Q: The target is UPF0102 protein BA177_14225, from Gammaproteobacteria: MPLPAHLKRGAEAENYALSWLRRHKLQCLARNIRSRFGEIDLVMEDGRTIVFVEVRYRGANNRLSAAQSVDHRKQHKLTLTASWYLARNPSLQHRPVRFDVVAIDGRSADRSALQWIKDAFRPGA

The starting minibinder is: MFFEDDDDLFEFIFALLLLYTRQFFRKGISEKEARKRARKILKIYKKYKSNGGNPDPEYPINEFEEFMEKIVLEEILKLA

A model of the two together, with the target as the first chain:
């Protein structure tokens, strides 16, 4: 599915990622959760699994690939923020958890502009 | 600190412990054992914080983030 012709901002990329994930049968539990440690763009449900999603967007002037791996410090901050969220949502604490990345290249309108990287990292690896 | 009290911090430590144990190490842990370990980690953290948070040589960190990761991983490794 190609990107909308006028998708030009990170906030629009997050909405596009959410729509993409919903078409793949994930349900949204929360958006833009924040903690002292950092932020998580989307919290989704994939069957029993709680999926914490980092949306990466590459605009026209961004030279870095949106699909690059999440560095260890960012992984740690995402893990702490996920734990903060789960502490405040105890009914979810026993569910399987994973961390996904949705990488969107805003310079392209074709289907290859979106990569969904499931299980992009594991905490503590 | 944005944790309201020790119970709030405990629930955070408990959630973090479960996340690492089950998702990273792929190990089963009973809720009772996880809570016991989380209480131990809370005590370690409170001692660290009361000492000014200055790390000993083995743990050269003074940030909450790195401290929690190291101590949680140490407790999980003891579950072998």
């Amino acid at each position: 599915m190609p990107l909308p012709a006028h998708l030009k901002r990170g906030a629009e990329a997050e909405n596009y990622a959410l729509s993409w994930l919903r078409r793949h049968k994930l349900q949204c539990l929360a958006r833009n959760i924040r903690s002292r440690f950092g932020e998580i763009d989307l919290v989704m449900e994939d069957g029993r699994t709680i999926v914490f999603v980092e949306v990466r967007y590459r605009g026209a002037n961004n030279r870095l690939s949106a699909a690059q791996s999440v560095d260890h410090r960012k992984q740690h901050k995402l893990t702490l923020t996920a734990s903060w969220y789960l502490a405040r949502n105890p009914s979810l604490q026993h569910r399987p958890v994973r961390f996904d990345v949705v990488a969107i290249d805003g310079r392209s309108a074709d289907r290859s502009a979106l990569q969904w990287i499931k299980d992009a990292f594991r905490p503590g690896a | 600190m944005f944790f309201e009290d020790d119970d709030d911090l405990f629930e955070f430590i408990f959630a973090l412990l479960l996340l690492y144990t089950r998702q990273f190490f792929r190990k089963g842990i009973s809720e009772k054992e996880a809570r016991k370990r989380a209480r131990k980690i809370l005590k370690i953290y409170k001692k660290y914080k009361s000492n000014g948070g200055n790390p000993d040589p083995e743990y050269p960190i003074n940030e909450f983030e790195e401290f929690m990761e190291k101590i949680v991983l140490e407790e999980i490794l003891k579950l072998a």

A: All structures and outcomes here are computational predictions, untested by experiment.

Q: Is the A15N mutant a gain or a loss for binding?

A: A predicted gain, so it becomes the parent. In the binder's first helix, Ala15 touches the target's Ser83, Leu86 and Ala87; asparagine trades Ala87 for Gln93. The backbone of binder Phe12 and Leu16 now hydrogen-bonds to Ser83, while binder Phe24 leaves target Arg122 and Pro123. The helix seems to settle more snugly against Ser83.

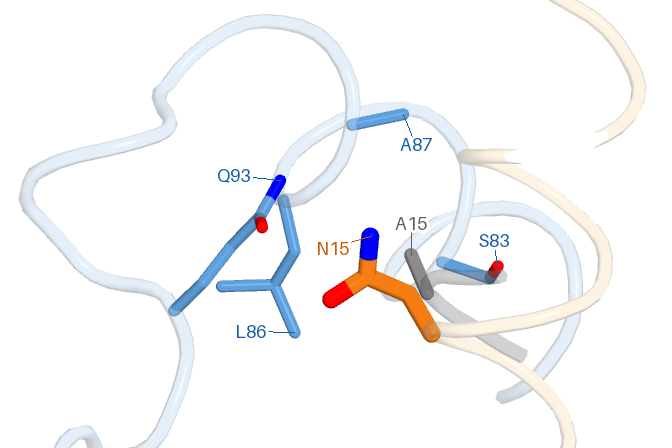
A15N beside Ser83, Leu86, Ala87 and Gln93, with the old side chain gray, the new one orange and target residues blue. The close-ups each come from a single predicted structure, whose polar contacts are dashed; the description keeps to bonds found in a majority of the models.

Q: Give me a call on F2L+D8E+R22K: keep, cut or indifferent?

A: Cut; predicted binding worsens. Binder Leu2 retains target Arg36 and adds Phe37, and Glu8 preserves the salt bridge to target Arg88. Binder Lys22, however, loses arginine's hydrogen bond to the target's Val97 backbone. That is a plausible cause, though the edits come together.

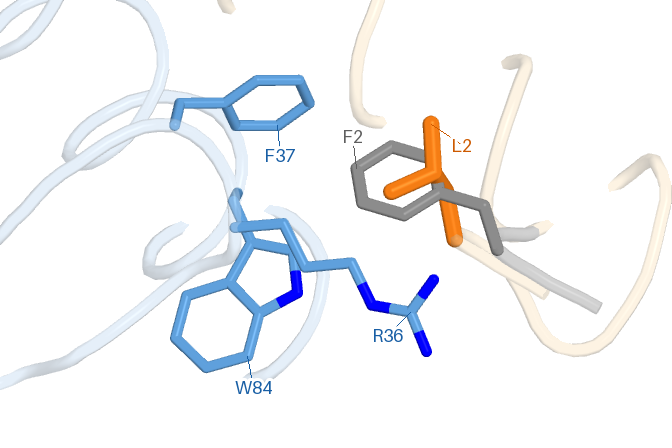
F2L near target Arg36, Phe37 and Trp84.

Q: Were the binder to carry F64Y, how would it fare?

A: Likely far worse than the parent. Phe64, in the binder's third helix, rests against target Phe37. The mutant cannot be placed reliably, so its contacts are unknown. Perhaps this aromatic pairing has no room or partner for a hydroxyl.

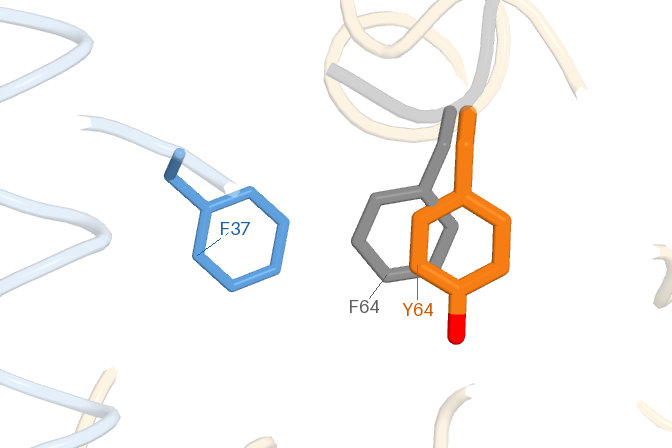
F64Y beside target Phe37.

Q: Any binding benefit from E11R+F14Y+L18R?

A: Yes, a predicted benefit, and all three carry forward. Along the binder's first helix, Arg11 adds a hydrogen bond to the backbone of target Ala87, which glutamate only touches. Position 14 shifts from target His94 to Gln93. Leu18 merely grazes His94, whereas Arg18 hydrogen-bonds to the target's backbone at Gln93 and Arg95. Arginine's reach and hydrogen-bond donors suit exposed carbonyls, but no edit can be credited individually.

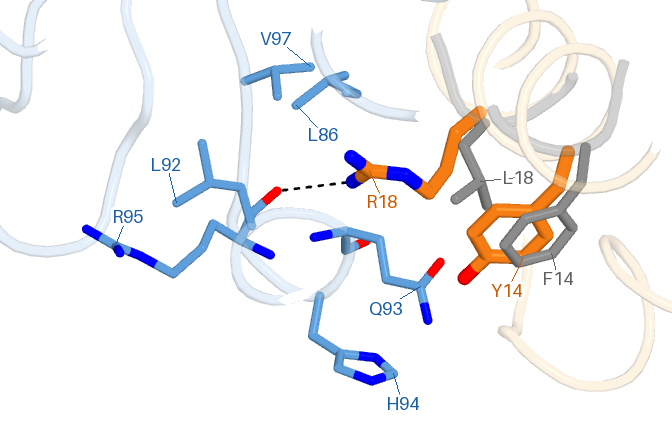
L18R and F14Y near target Leu86, Gln93, His94 and Arg95.

Q: Could L16F boost binding?

A: No, it is predicted to reduce binding. Binder Leu16 sits against Thr79, Leu80 and Ser83 on the target's helix. Phenylalanine reaches toward target His76, and binder Tyr20 loses its hydrogen bond there and its packing against His76 and Thr79. The larger ring appears to displace its neighbor.

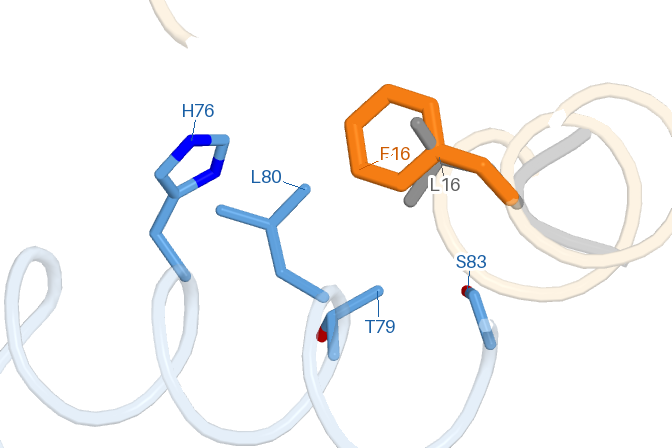
L16F against target His76, Thr79, Leu80 and Ser83.

Q: Is Y14P+E58K a gain or a loss?

A: A large predicted loss, with no dependable bound structure. In the parent, binder Tyr14 meets target Gln93, and loop residue Glu58 brushes target Arg36. Proline could distort the first helix, and lysine could repel Arg36; either or both may be responsible.

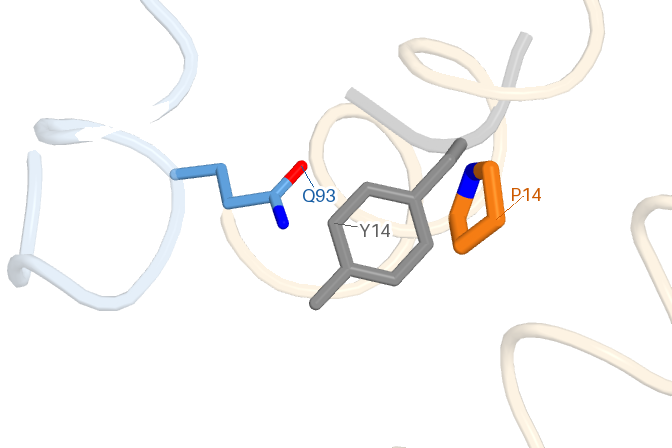
Y14P near target Gln93, with the mutant laid onto the parent's pose.

Q: What is the call on L19I+Y59D?

A: Keep; predicted binding improves, making this the parent. Binder Ile19 retains leucine's contacts with target Thr79, Val97 and Phe99 but gives up Ala82. Loop position 59 has no lasting target contact before or after, while binder Asn62 gains a hydrogen bond to target Arg73. The branched isoleucine may fit this largely nonpolar patch better, or the loop edit may act indirectly.

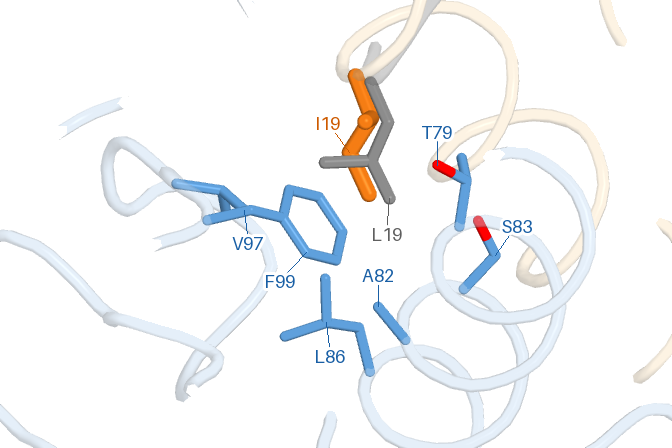
L19I among target Thr79, Ala82, Val97 and Phe99.

Q: How would L16F+L77K fare against this parent?

A: Likely far worse. Binder Phe16 again extends to target His76, and binder Tyr20 slides from His76 and Thr79 toward Pro123 and Gly124. Position 77, in the binder's third helix, stays off the target either way. Lysine there might disturb the binder's own packing.

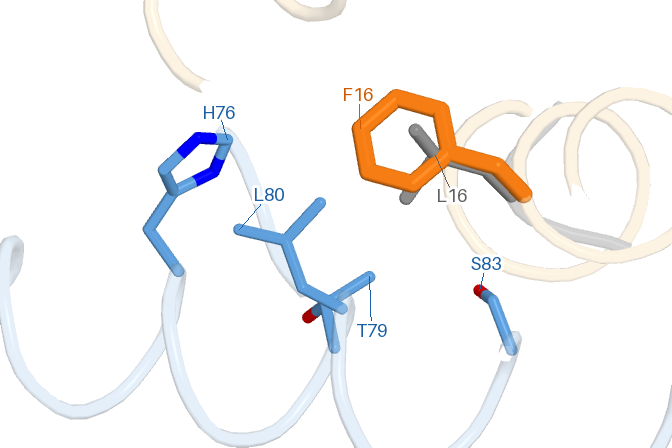
L16F near target His76, Thr79, Leu80 and Ser83.

Q: Any benefit from L16F alone on this parent?

A: None; it is a predicted liability. Binder Phe16 keeps leucine's contacts and adds target His76, yet binder Tyr20 again loses its hold on His76 and Thr79. The drop is smaller than with L77K included, suggesting that lysine carries its own cost.

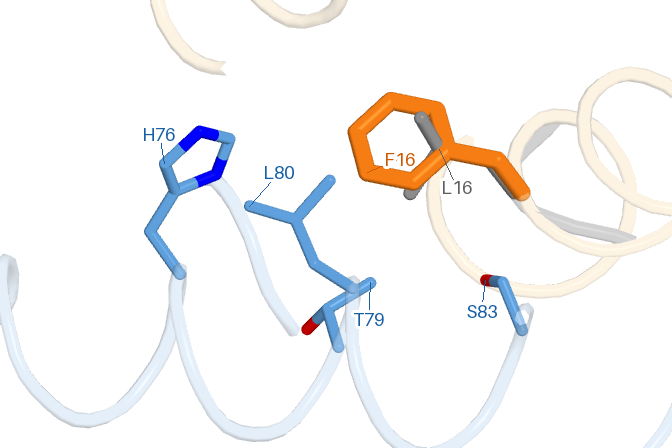
L16F with target His76, Thr79, Leu80 and Ser83.

Q: Could F2L by itself boost binding?

A: No, predicted binding stays level, and the parent stands. In the binder's opening loop, either side chain leans against target Arg36, so this contact apparently needs no aromatic ring.

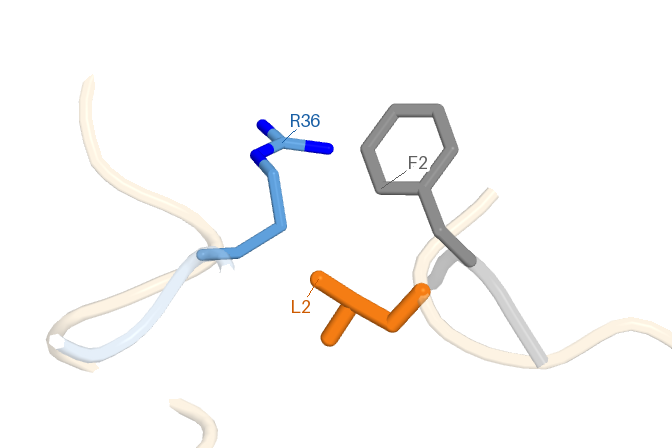
F2L beside target Arg36.

Q: Is L16F+R22K+D59E a gain or a loss?

A: A large predicted loss. Binder Phe16 reaches target His76, and binder Tyr20 is dislodged as before. Binder Lys22 hydrogen-bonds to the target's Val97 backbone, which this parent's arginine only skims, and position 59 remains off the target. The contacts do not explain why the drop exceeds that of L16F alone.

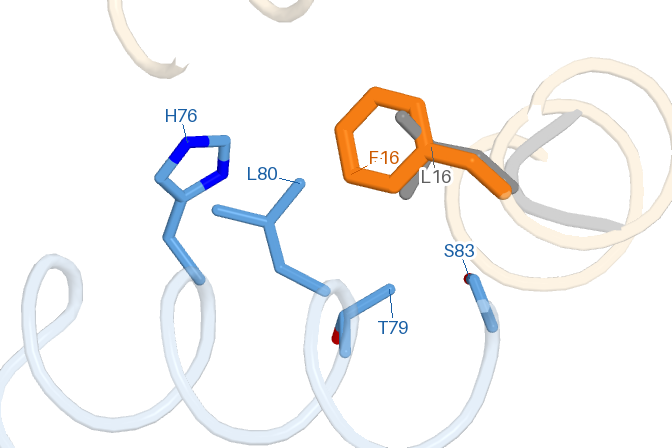
L16F alongside target His76, Thr79, Leu80 and Ser83.

Q: Keep, cut or indifferent on F2L+L16F?

A: Cut; predicted binding worsens. Binder Leu2 still touches target Arg36, while Phe16 adds target His76 and binder Tyr20 loses His76 and Thr79. Since F2L alone is neutral, L16F is the probable cause.

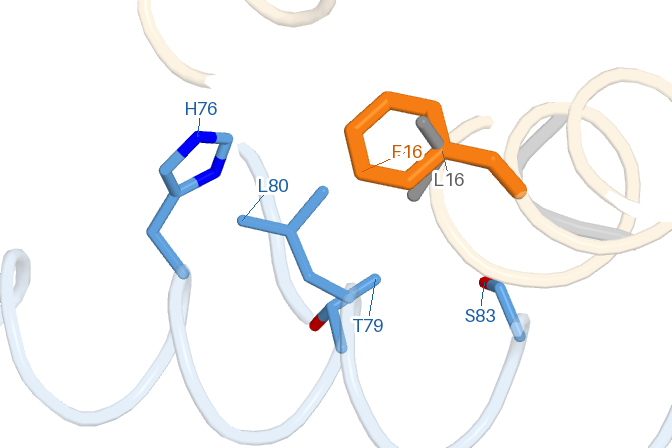
L16F facing target His76, Thr79, Leu80 and Ser83.

Q: Were the binder to carry I19R+E65W, how would it fare?

A: Likely far worse, and its placement is uncertain. Arginine would put a charge where binder Ile19 meets target Thr79, Val97 and Phe99. Binder Glu65, in the third helix, touches target Phe37 and Leu80 and forms a salt bridge with Lys77, which bulky, neutral tryptophan cannot make. Either edit could be disruptive.

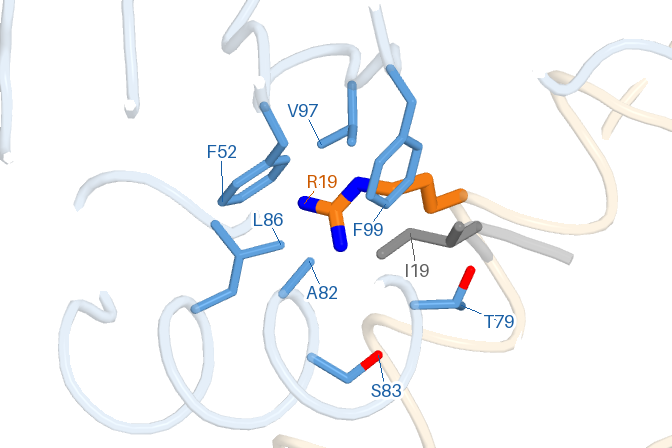
I19R near target Thr79, Val97 and Phe99, with the mutant laid onto the parent's pose.

Q: Any binding benefit from D8E?

A: No predicted benefit or harm, so Asp8 stays. Both acids form the salt bridge from the binder's first helix to target Arg88, so charge seems to matter more than length. With F2L also neutral, suspicion for F2L+D8E+R22K falls on R22K, although that mutant has an earlier parent.

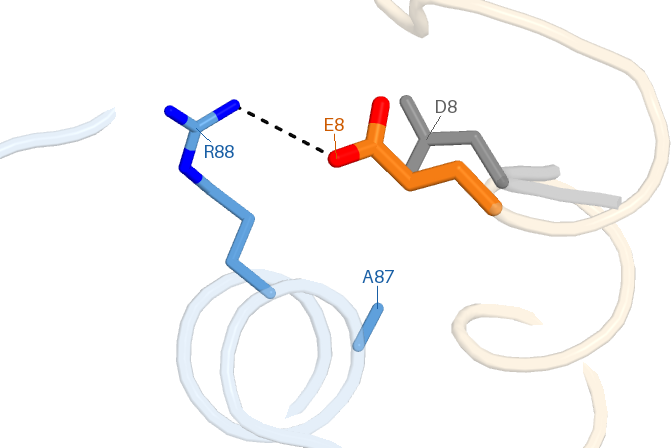
D8E near target Ala87 and Arg88.

Q: Could I13F boost binding?

A: No, it is predicted to reduce binding sharply. Position 13 of the binder's first helix makes no stable target contact with either residue. Yet binder Leu16 loses target Thr79, Tyr20 loses its packing against target His76, and Glu65 loses its salt bridge to target Lys77. Extra bulk may shift the binder's helices from within.

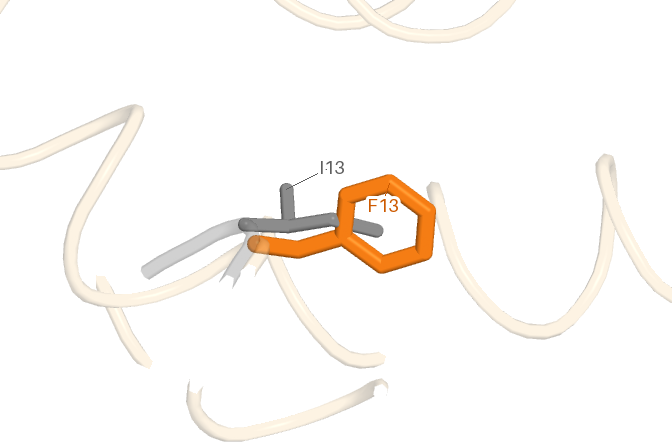
I13F, with no target residue close enough to be drawn.

Q: Is R11H+N62D+E65Q a gain or a loss?

A: A predicted loss. Binder His11 still touches target Ala87 but lacks arginine's hydrogen bond to its backbone. Binder Asp62 loses asparagine's hydrogen bond to target Arg73, despite its complementary charge. Binder Gln65 keeps target Phe37 and Leu80 but forfeits the Lys77 salt bridge. Each edit removes a polar link, and their shares cannot be separated.

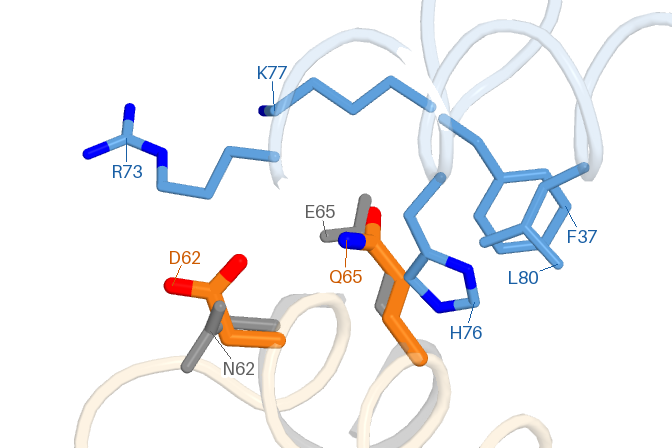
E65Q and N62D near target Phe37, Arg73, Lys77 and Leu80.

Q: Give me a call on D7G.

A: Indifferent; predicted binding is flat, and the parent stays. Neither residue engages the target from this spot early in the binder's first helix, which seems to tolerate glycine's flexibility.

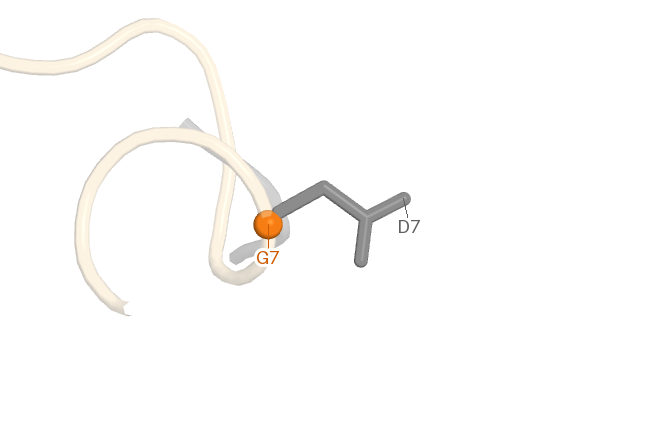
D7G, with no target residue near enough to be shown.

Q: How would Y20H fare?

A: Likely worse than the parent. Binder Tyr20 hydrogen-bonds to target His76 and lies against His76 and Thr79; histidine touches Pro123 instead. The shorter ring presumably cannot span the gap, echoing the contacts lost with L16F.

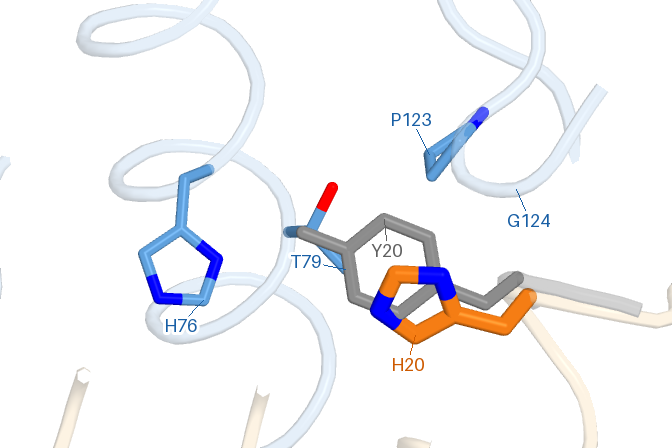
Y20H near target His76, Thr79, Pro123 and Gly124.

Q: Which design is best overall?

A: The one carrying E11R+F14Y+A15N+L18R+L19I+Y59D, predicted to bind far better than the start, with a confidently modelled interface: MFFEDDDDLFRFIYNLLRIYTRQFFRKGISEKEARKRARKILKIYKKYKSNGGNPDPEDPINEFEEFMEKIVLEEILKLA

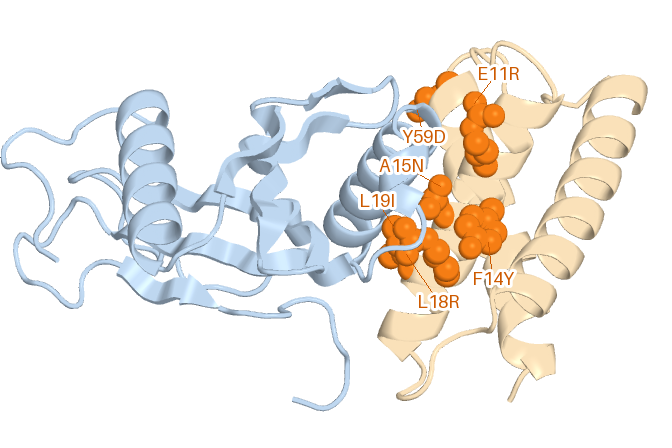
The final complex, with the target pale blue, the binder pale orange and side chains that differ from the start as orange spheres.

Q: What does this target want from a binder?

A: The predictions favor a closely fitted hydrophobic center. Binder Phe12 covers target Phe37, Leu80, Ser83 and Trp84, while Phe64 also meets Phe37. Binder position 16 prefers leucine to phenylalanine against target Thr79 and Leu80, and Ile19 fits against target Val97 and Phe99. Binder position 20 prefers tyrosine, which reaches target His76, to histidine.

Around that center, they favor polar side chains. Binder Asn15 beside target Ser83 helps on its own. The best design also has an acid at binder position 8 for target Arg88, arginines at 11 and 18 for the target's backbone at Ala87, Gln93 and Arg95, Asn62 for target Arg73, and Glu65 for target Lys77. Evidence for those arginines, Asn62 and Glu65 comes from combined edits. Binder positions 2 and 7 tolerate the changes tried.

The predictions disfavor phenylalanine at binder positions 13 and 16, and a hydroxyl at 64. With less certainty, they also argue against proline within the first helix, charge at 19 or 77, and removing the acid at 65.